# Nanobody swaps against an EthD domain

The target is an EthD domain-containing protein from Actinomycetes bacterium.

Target sequence: MTVKVHIWLRRKEGISPEDFREYWVNTHAPISRDGYEHLKGYDIHLVTKVPRDAEAPYDGLAVLTWEDRDGFGADMQSEVAKQGTDDLANFTSASGLLFVEEIPVK

Starting nanobody, numbered sequentially along the chain: QVQLQESGGGLVQAGGSLRLSCAASGQTFSLSYAGWFRQAPGKEREFVALIFPAIDFTYYADSVQGRFTISRDNAETTVYLQMNSLKPEDTAVYYCAARNFFFGPSGILKDYWGQGTQVTVSS

The predicted pose of the binder on its target:
Amino acid sequence: MTVKVHIWLRRKEGISPEDFREYWVNTHAPISRDGYEHLKGYDIHLVTKVPRDAEAPYDGLAVLTWEDRDGFGADMQSEVAKQGTDDLANFTSASGLLFVEEIPVK
Amino acid sequence: QVQLQESGGGLVQAGGSLRLSCAASGQTFSLSYAGWFRQAPGKEREFVALIFPAIDFTYYADSVQGRFTISRDNAETTVYLQMNSLKPEDTAVYYCAARNFFFGPSGILKDYWGQGTQVTVSS
Repeated sequence: MTVKVHIWLRRKEGISPEDFREYWVNTHAPISRDGYEHLKGYDIHLVTKVPRDAEAPYDGLAVLTWEDRDGFGADMQSEVAKQGTDDLANFTSASGLLFVEEIPVK
Repeated sequence: QVQLQESGGGLVQAGGSLRLSCAASGQTFSLSYAGWFRQAPGKEREFVALIFPAIDFTYYADSVQGRFTISRDNAETTVYLQMNSLKPEDTAVYYCAARNFFFGPSGILKDYWGQGTQVTVSS
């Protein structure tokens, strides 16, 4: 059974949106991309615009996918998971992980 | 800050059973990964079991699969490791760990470790 998670991120105060993007893509994401043995997908969704000056709930969303629960478990118990979690403080003020069900409607 | 305290270690004969407990203070395990690791003398620390309580997910090292069971209490303040059919190679210091990365400020999204509890399995 596929495991899909969403990790929402809020940008750290004092870091520009451009620096947030650059750090995430070039420094943070490679930790998981290269280190998780079983990770099959990793997409970054950056918030670029918020209509009517509304407050966005987050500044970006990571979408990570494993093909099965065993691969997810193996990666989550690894030192790569610790390294990735520790790195969040370098460019985020807060984050959260959600387990999601993907339902294709079109 | 989360503080973890293990208990339940001791001396047991091969084939016996022990139940380890890990009590957490400061937050519940319902929002966190929790697990057990062990370290035998002269060896690297190795993974034993983990639980993600919120999604009813457990994962075990191959060496303990079918013999050990990780669980939690309803208040989600304590995680247990039931160890059955113990072997001399299970002798180690057992560490409880928690990893909080579900929700919150980035400063609290880190690993927490207990002090460890000794398990000795005699032949």

All structures and binding outcomes here are computed predictions, and none comes from an experiment.

## The binder's loops and the target's helices

Problem: What does Tyr59Ser, in the binder's CDR2, do to the starting design, our first reference?

Solution: It brings a predicted loss. The tyrosine lies against target Asp70, Gly73 and Ala74, whereas the serine mutant has no reliable placement. Serine is probably too small to cover this helical surface.

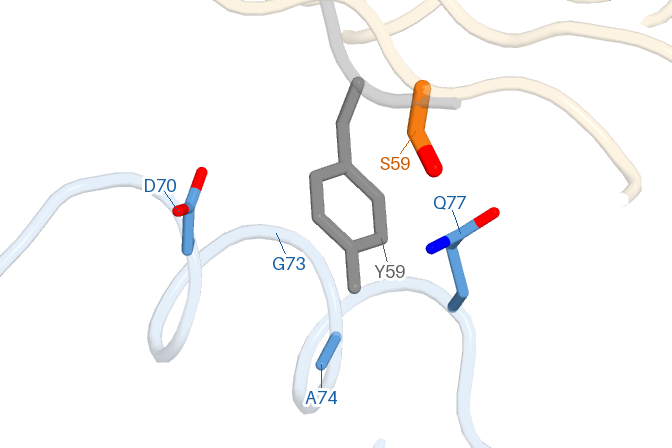
Tyr59Ser beside target Asp70, Gly73 and Ala74, with the old side chain gray, the new one orange and target residues blue. The close-ups each come from a single predicted structure, whose polar contacts are dashed; a bond that most other predictions lack is treated as absent in the text.

Problem: How do Tyr33Met in CDR1 and Pro105Lys in CDR3 fare together?

Solution: The modelled interface deteriorates. Methionine keeps the tyrosine's contact with target Met76, while position 105 goes from grazing target Ser93 and Ala94 to grazing Arg10. Binder Phe52 loses target Met76, and binder Asp111 nears the like-charged target Asp86. Neither swap can be singled out.

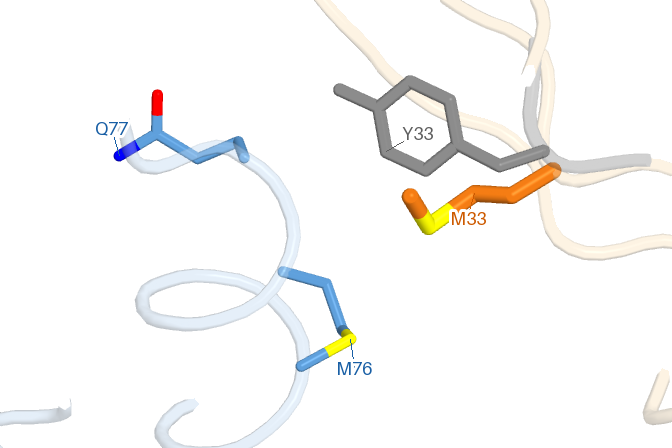
Tyr33Met near target Met76 and Gln77.

Problem: What follows from Arg99His in CDR3?

Solution: The swap is predicted to be damaging. Arginine hydrogen-bonds to the backbone of target Met76 and rests against Ala81 and Lys82. The histidine mutant cannot be placed with confidence, perhaps because the shorter side chain lacks that reach.

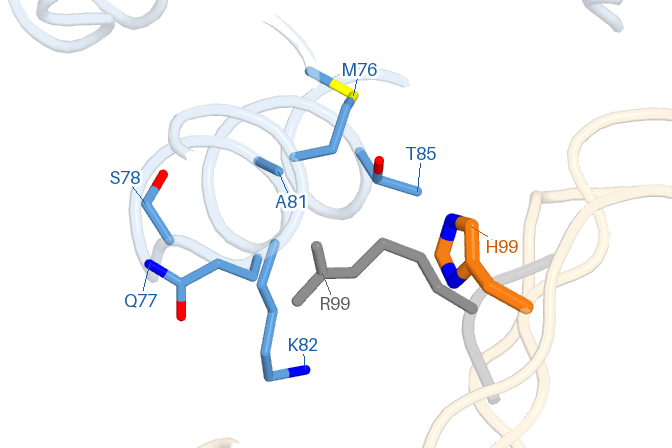
Arg99His near target Met76, Ala81 and Lys82.

Problem: What happens with Phe101His and Ile108Val, both in CDR3?

Solution: The pair gives a predicted gain and becomes the reference. Phenylalanine sits against target Leu97, while histidine only brushes Gly96 and Leu97. Position 108 has no lasting contact in either form. Binder Leu50 picks up target Met76, but the contacts do not clearly explain the gain or assign it to one swap.

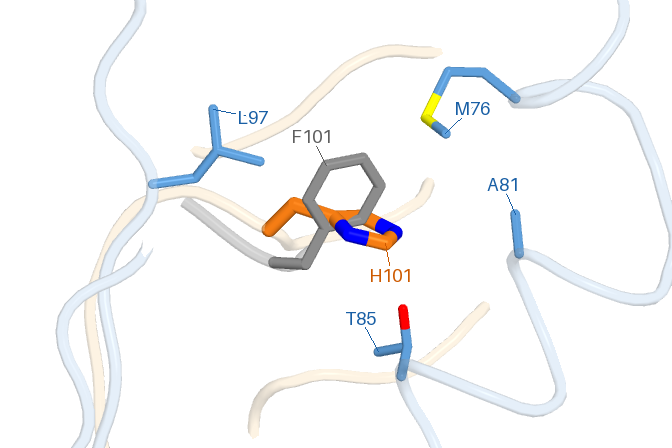
Phe101His near target Thr85 and Leu97.

Problem: How does Tyr59His compare with the reference?

Solution: The modelled interface deteriorates. Of the tyrosine's partners, histidine keeps target Gly73 but loses Asp70 and Ala74, and binder Leu50 lets go of target Met76. The smaller ring seems to cover too little of the helix.

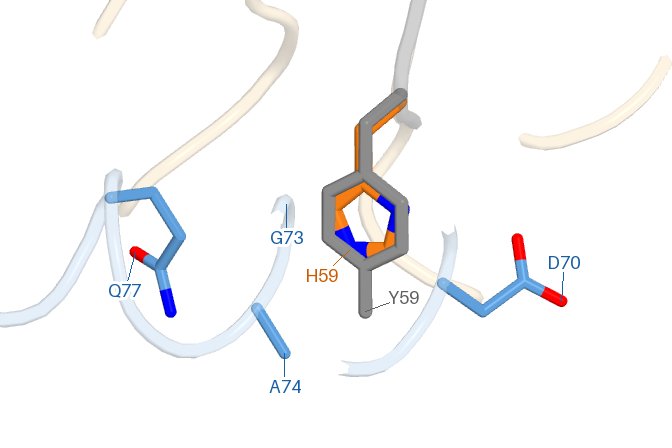
Tyr59His beside target Asp70, Gly73 and Ala74.

Problem: What comes of combining Ile55Asp in CDR2 with Arg99His?

Solution: The predicted loss is large, and the mutant's position is uncertain. In the reference, binder Ile55 touches target Phe99 and hydrogen-bonds through its backbone to Arg69, while binder Arg99 only skims the target. A charge beside the target's aromatic ring may be costly, but Ile55Asp is never tested alone.

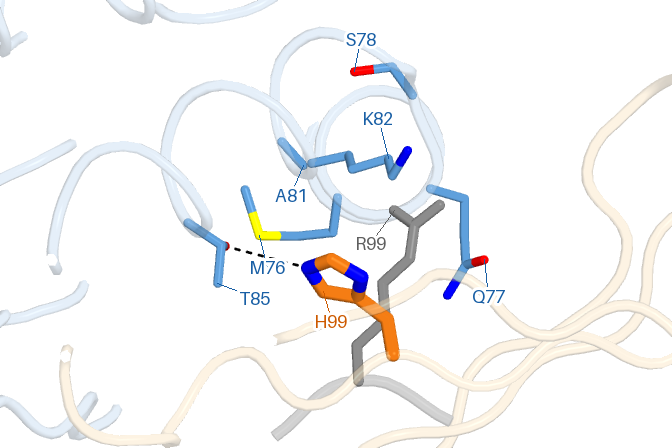
Arg99His near target Met76, Ala81 and Lys82.

## CDR2, CDR1 and the patch around target Phe72

Problem: What is the effect of Phe57Leu?

Solution: It is predicted to be damaging. Both side chains lie against target Arg69, and the mutant even adds contacts elsewhere, so contacts alone do not explain the loss. An aromatic face may suit arginine better than a branched aliphatic group does.

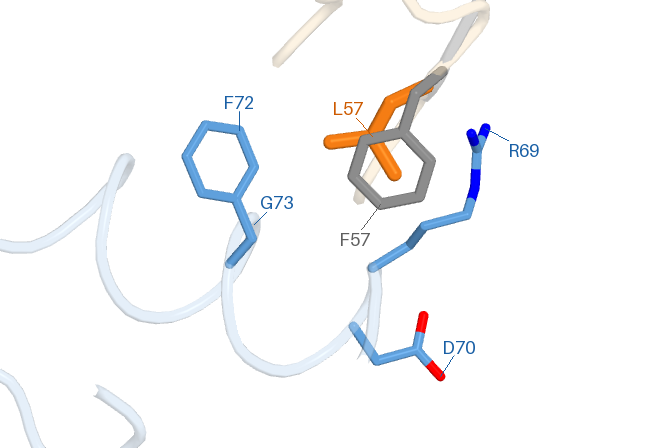
Phe57Leu beside target Arg69.

Problem: How does the design respond to Phe52Met?

Solution: The modelled interface deteriorates sharply. Phenylalanine nestles against target Phe72 and Met76, whereas the methionine mutant finds no dependable arrangement. Both residues are hydrophobic, which suggests that the flat, rigid ring matters.

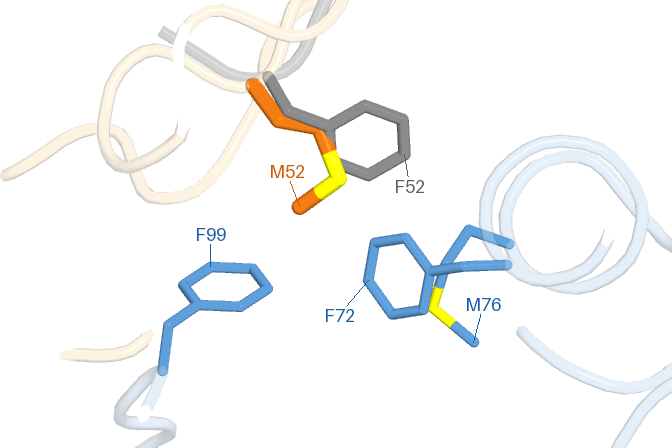
Phe52Met near target Phe72, Met76 and Phe99.

Problem: What does Ser32Phe do in CDR1?

Solution: It is predicted to be advantageous and is carried forward. Serine makes no steady contact, but phenylalanine reaches target Phe72, Met76, Leu97 and Phe99. Binder Leu109 also gains target Leu97. The ring plausibly fills a hydrophobic space between the target's helix and strand.

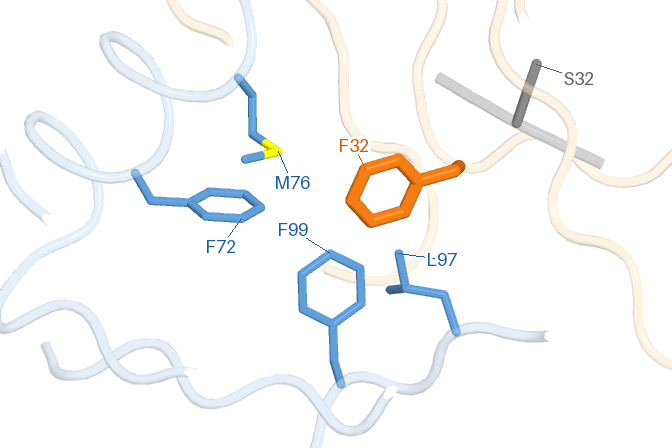
Ser32Phe among target Phe72, Met76, Leu97 and Phe99.

Problem: What does Tyr59Trp bring?

Solution: A large predicted loss follows. Tryptophan keeps target Asp70, Gly73 and Ala74 and adds Gln77, while the distant binder Phe103 loses target Gly96. These changes hardly account for so large an effect, though the bulkier ring might shift how the binder sits.

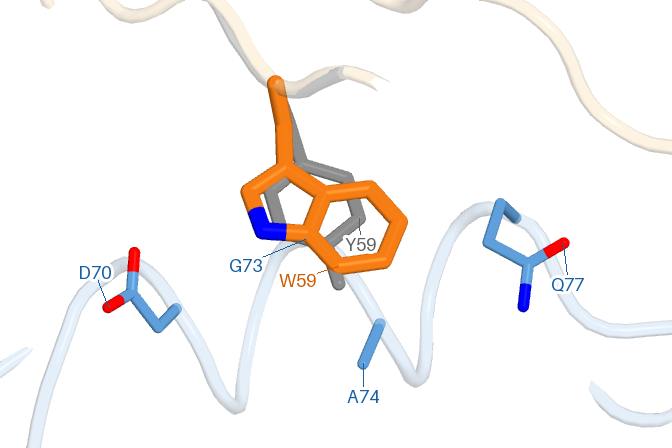
Tyr59Trp beside target Asp70, Gly73, Ala74 and Gln77.

## CDR3 and the target's strand edge

Problem: What happens when Val108Ile restores the starting residue?

Solution: The swap is predicted to be tolerated, with no clear change, and the reference keeps valine. Here valine touches target Ala94, whereas isoleucine meets Leu88, Ala89 and Ser93. Binder Phe103 loses target Trp8 and Gly96, so the changes may cancel.

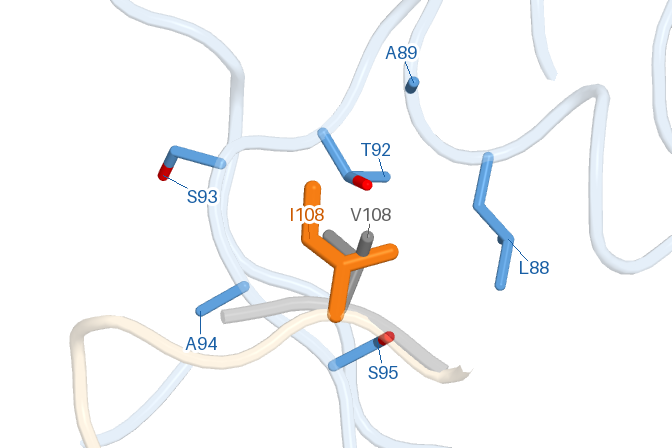
Val108Ile near target Leu88, Ala89, Ser93 and Ala94.

Problem: How does Phe102Gly fare?

Solution: The modelled interface improves, making this mutant the reference. By now the phenylalanine only grazes target Trp8, Ser95 and Gly96, and glycine does the same. No added contact explains the gain. Glycine may let the loop bend more easily while removing an underused ring.

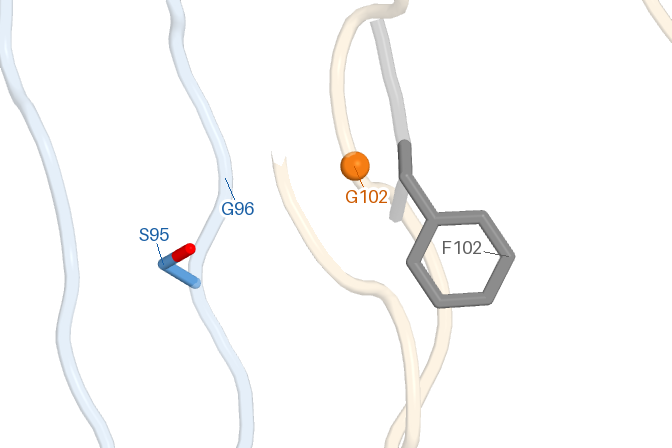
Phe102Gly near target Ser95 and Gly96.

## CDR2 along the target's helix

Problem: What does Ile55Leu change?

Solution: Predicted binding stays about level, and isoleucine is retained. Leucine preserves the backbone hydrogen bond to target Arg69 and the contact with Phe99, and adds Phe72. Either aliphatic shape appears to suit this spot.

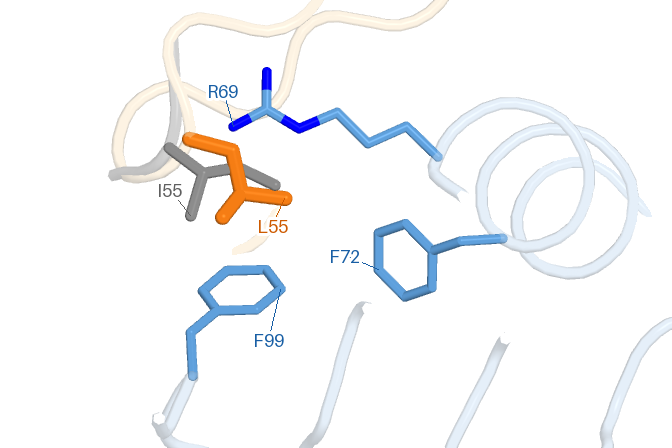
Ile55Leu near target Arg69, Phe72 and Phe99.

Problem: What is the result of Phe57Asp?

Solution: It is predicted to be very damaging. Phenylalanine rests on target Arg69, while the aspartate mutant has no trustworthy placement despite the opposite charges. Together with the leucine result, this suggests that the site prefers a broad ring.

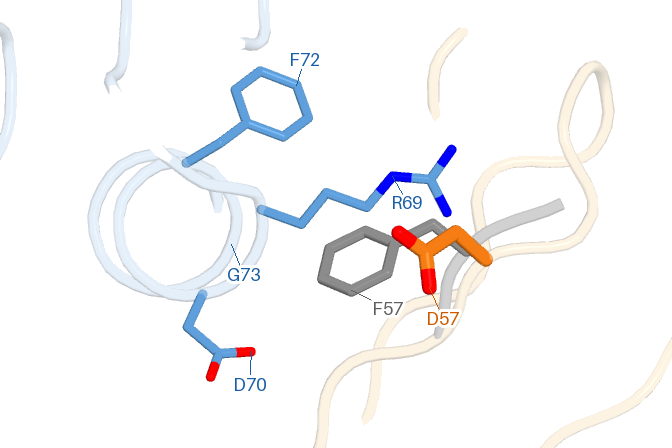
Phe57Asp near target Arg69 and Asp70, with the mutant laid onto the earlier design's pose.

Problem: How does Leu50Gly affect the design?

Solution: The mutant shows a large predicted loss. Leucine leans on target Met76 and Gln77, but glycine holds no contact, and binder Arg99 loses target Thr85. Removing the side chain probably leaves a gap against the helix.

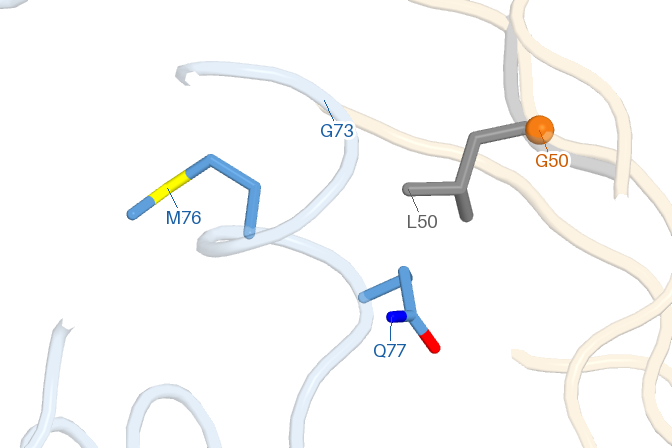
Leu50Gly near target Met76 and Gln77.

## The target's strands and their hydrophobic flank

Problem: What does Leu109Val do in CDR3?

Solution: It yields a predicted gain and becomes the reference. Valine gives up target Leu88 but keeps Ser95, Gly96 and Leu97, including the backbone hydrogen bond to Ser95. Binder Phe32 trades target Met76 for Val5, binder Arg99 trades Thr85 for Leu97, and binder Phe103 regains target Gly96. The smaller, strand-favoring valine may let the loop settle more snugly.

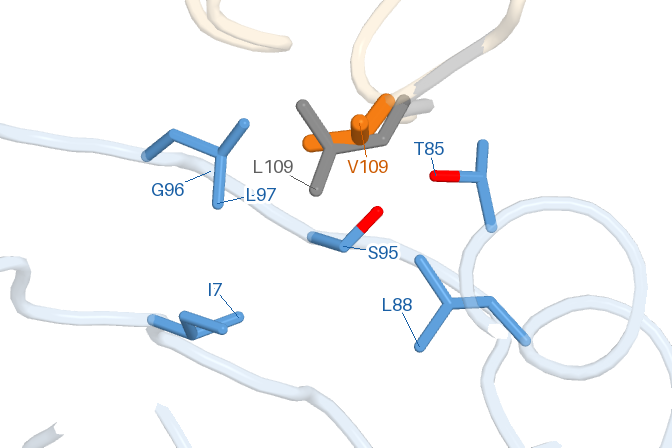
Leu109Val near target Leu88, Ser95, Gly96 and Leu97.

Problem: How do Phe32Met and Gly107Tyr fare together?

Solution: The modelled interface deteriorates greatly, and the mutant cannot be positioned reliably. In the reference, binder Phe32 contacts target Val5, Phe72, Leu97 and Phe99, and binder Gly107 makes a backbone-to-backbone hydrogen bond with target Ser95. Losing the ring, crowding the strand edge, or both could be responsible.

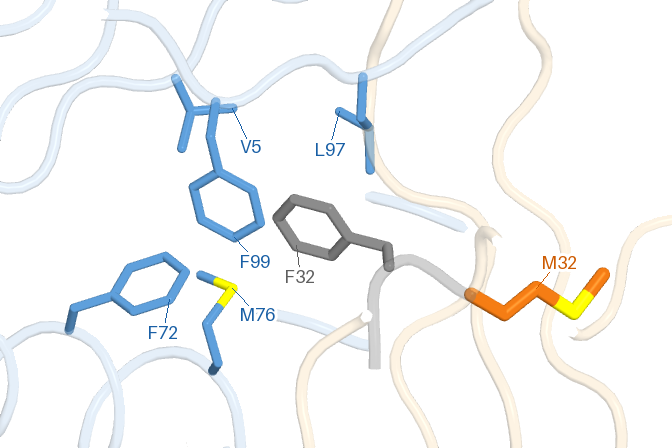
Phe32Met among target Val5, Phe72, Leu97 and Phe99, with the mutant laid onto the earlier design's pose.

Problem: What follows from Phe103Arg?

Solution: The predicted loss is large. Phenylalanine lies across target Trp8, Gly96, Leu97 and Leu98, whereas arginine merely brushes Ser93, Ala94 and Ser95. A charged, flexible side chain seems a poor match for this nonpolar surface.

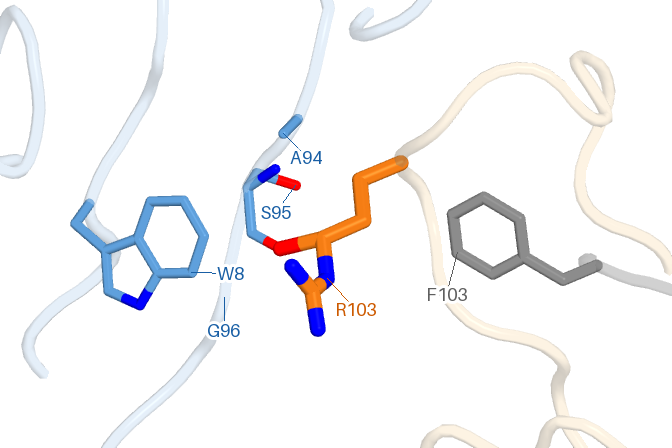
Phe103Arg near target Trp8, Ala94, Ser95 and Gly96, with the old binder laid onto the new pose.

## The whole interface

The best design carries Ser32Phe, Phe101His, Phe102Gly, Ile108Val and Leu109Val. It shows a large predicted gain over the start, and its interface is modelled with confidence.

Final sequence: QVQLQESGGGLVQAGGSLRLSCAASGQTFSLFYAGWFRQAPGKEREFVALIFPAIDFTYYADSVQGRFTISRDNAETTVYLQMNSLKPEDTAVYYCAARNHGFGPSGVVKDYWGQGTQVTVSS

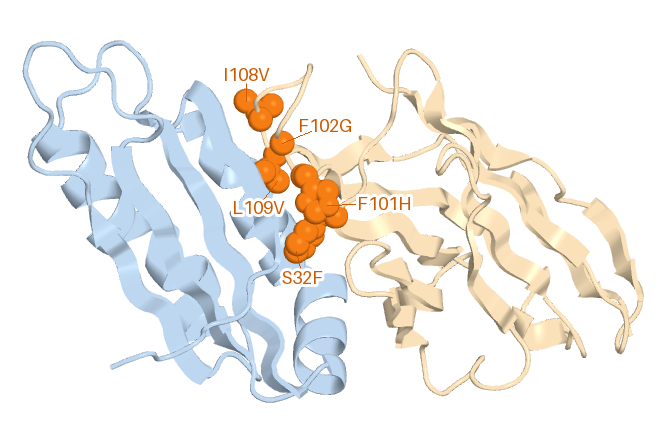
The final complex, with the target pale blue, the binder pale orange and side chains that differ from the start as orange spheres.

The predictions favor aromatic rings on the target's hydrophobic patches: binder Phe32 and Phe52 around target Phe72 and Phe99, and binder Phe103 over target Trp8 and Leu98. Along the helices, they favor binder Leu50 against target Met76 and Gln77, binder Phe57 against target Arg69, and binder Tyr59 over target Gly73. Binder position 55 accepts isoleucine or leucine, and position 99 does better with arginine than histidine.

At the strand edge, the final model has binder His101 hydrogen-bonding to the backbone of target Leu97, and binder Gly107 and Val109 bonding through their backbones to target Ser95. Glycine at binder position 102 and valine at 109 are preferred to the bulkier originals.

The predictions argue against charges at binder positions 57 and 103, flexible aliphatic replacements for the rings at 52 and 57, stripping the side chain from 50, and the smaller or larger residues tried in place of Tyr59.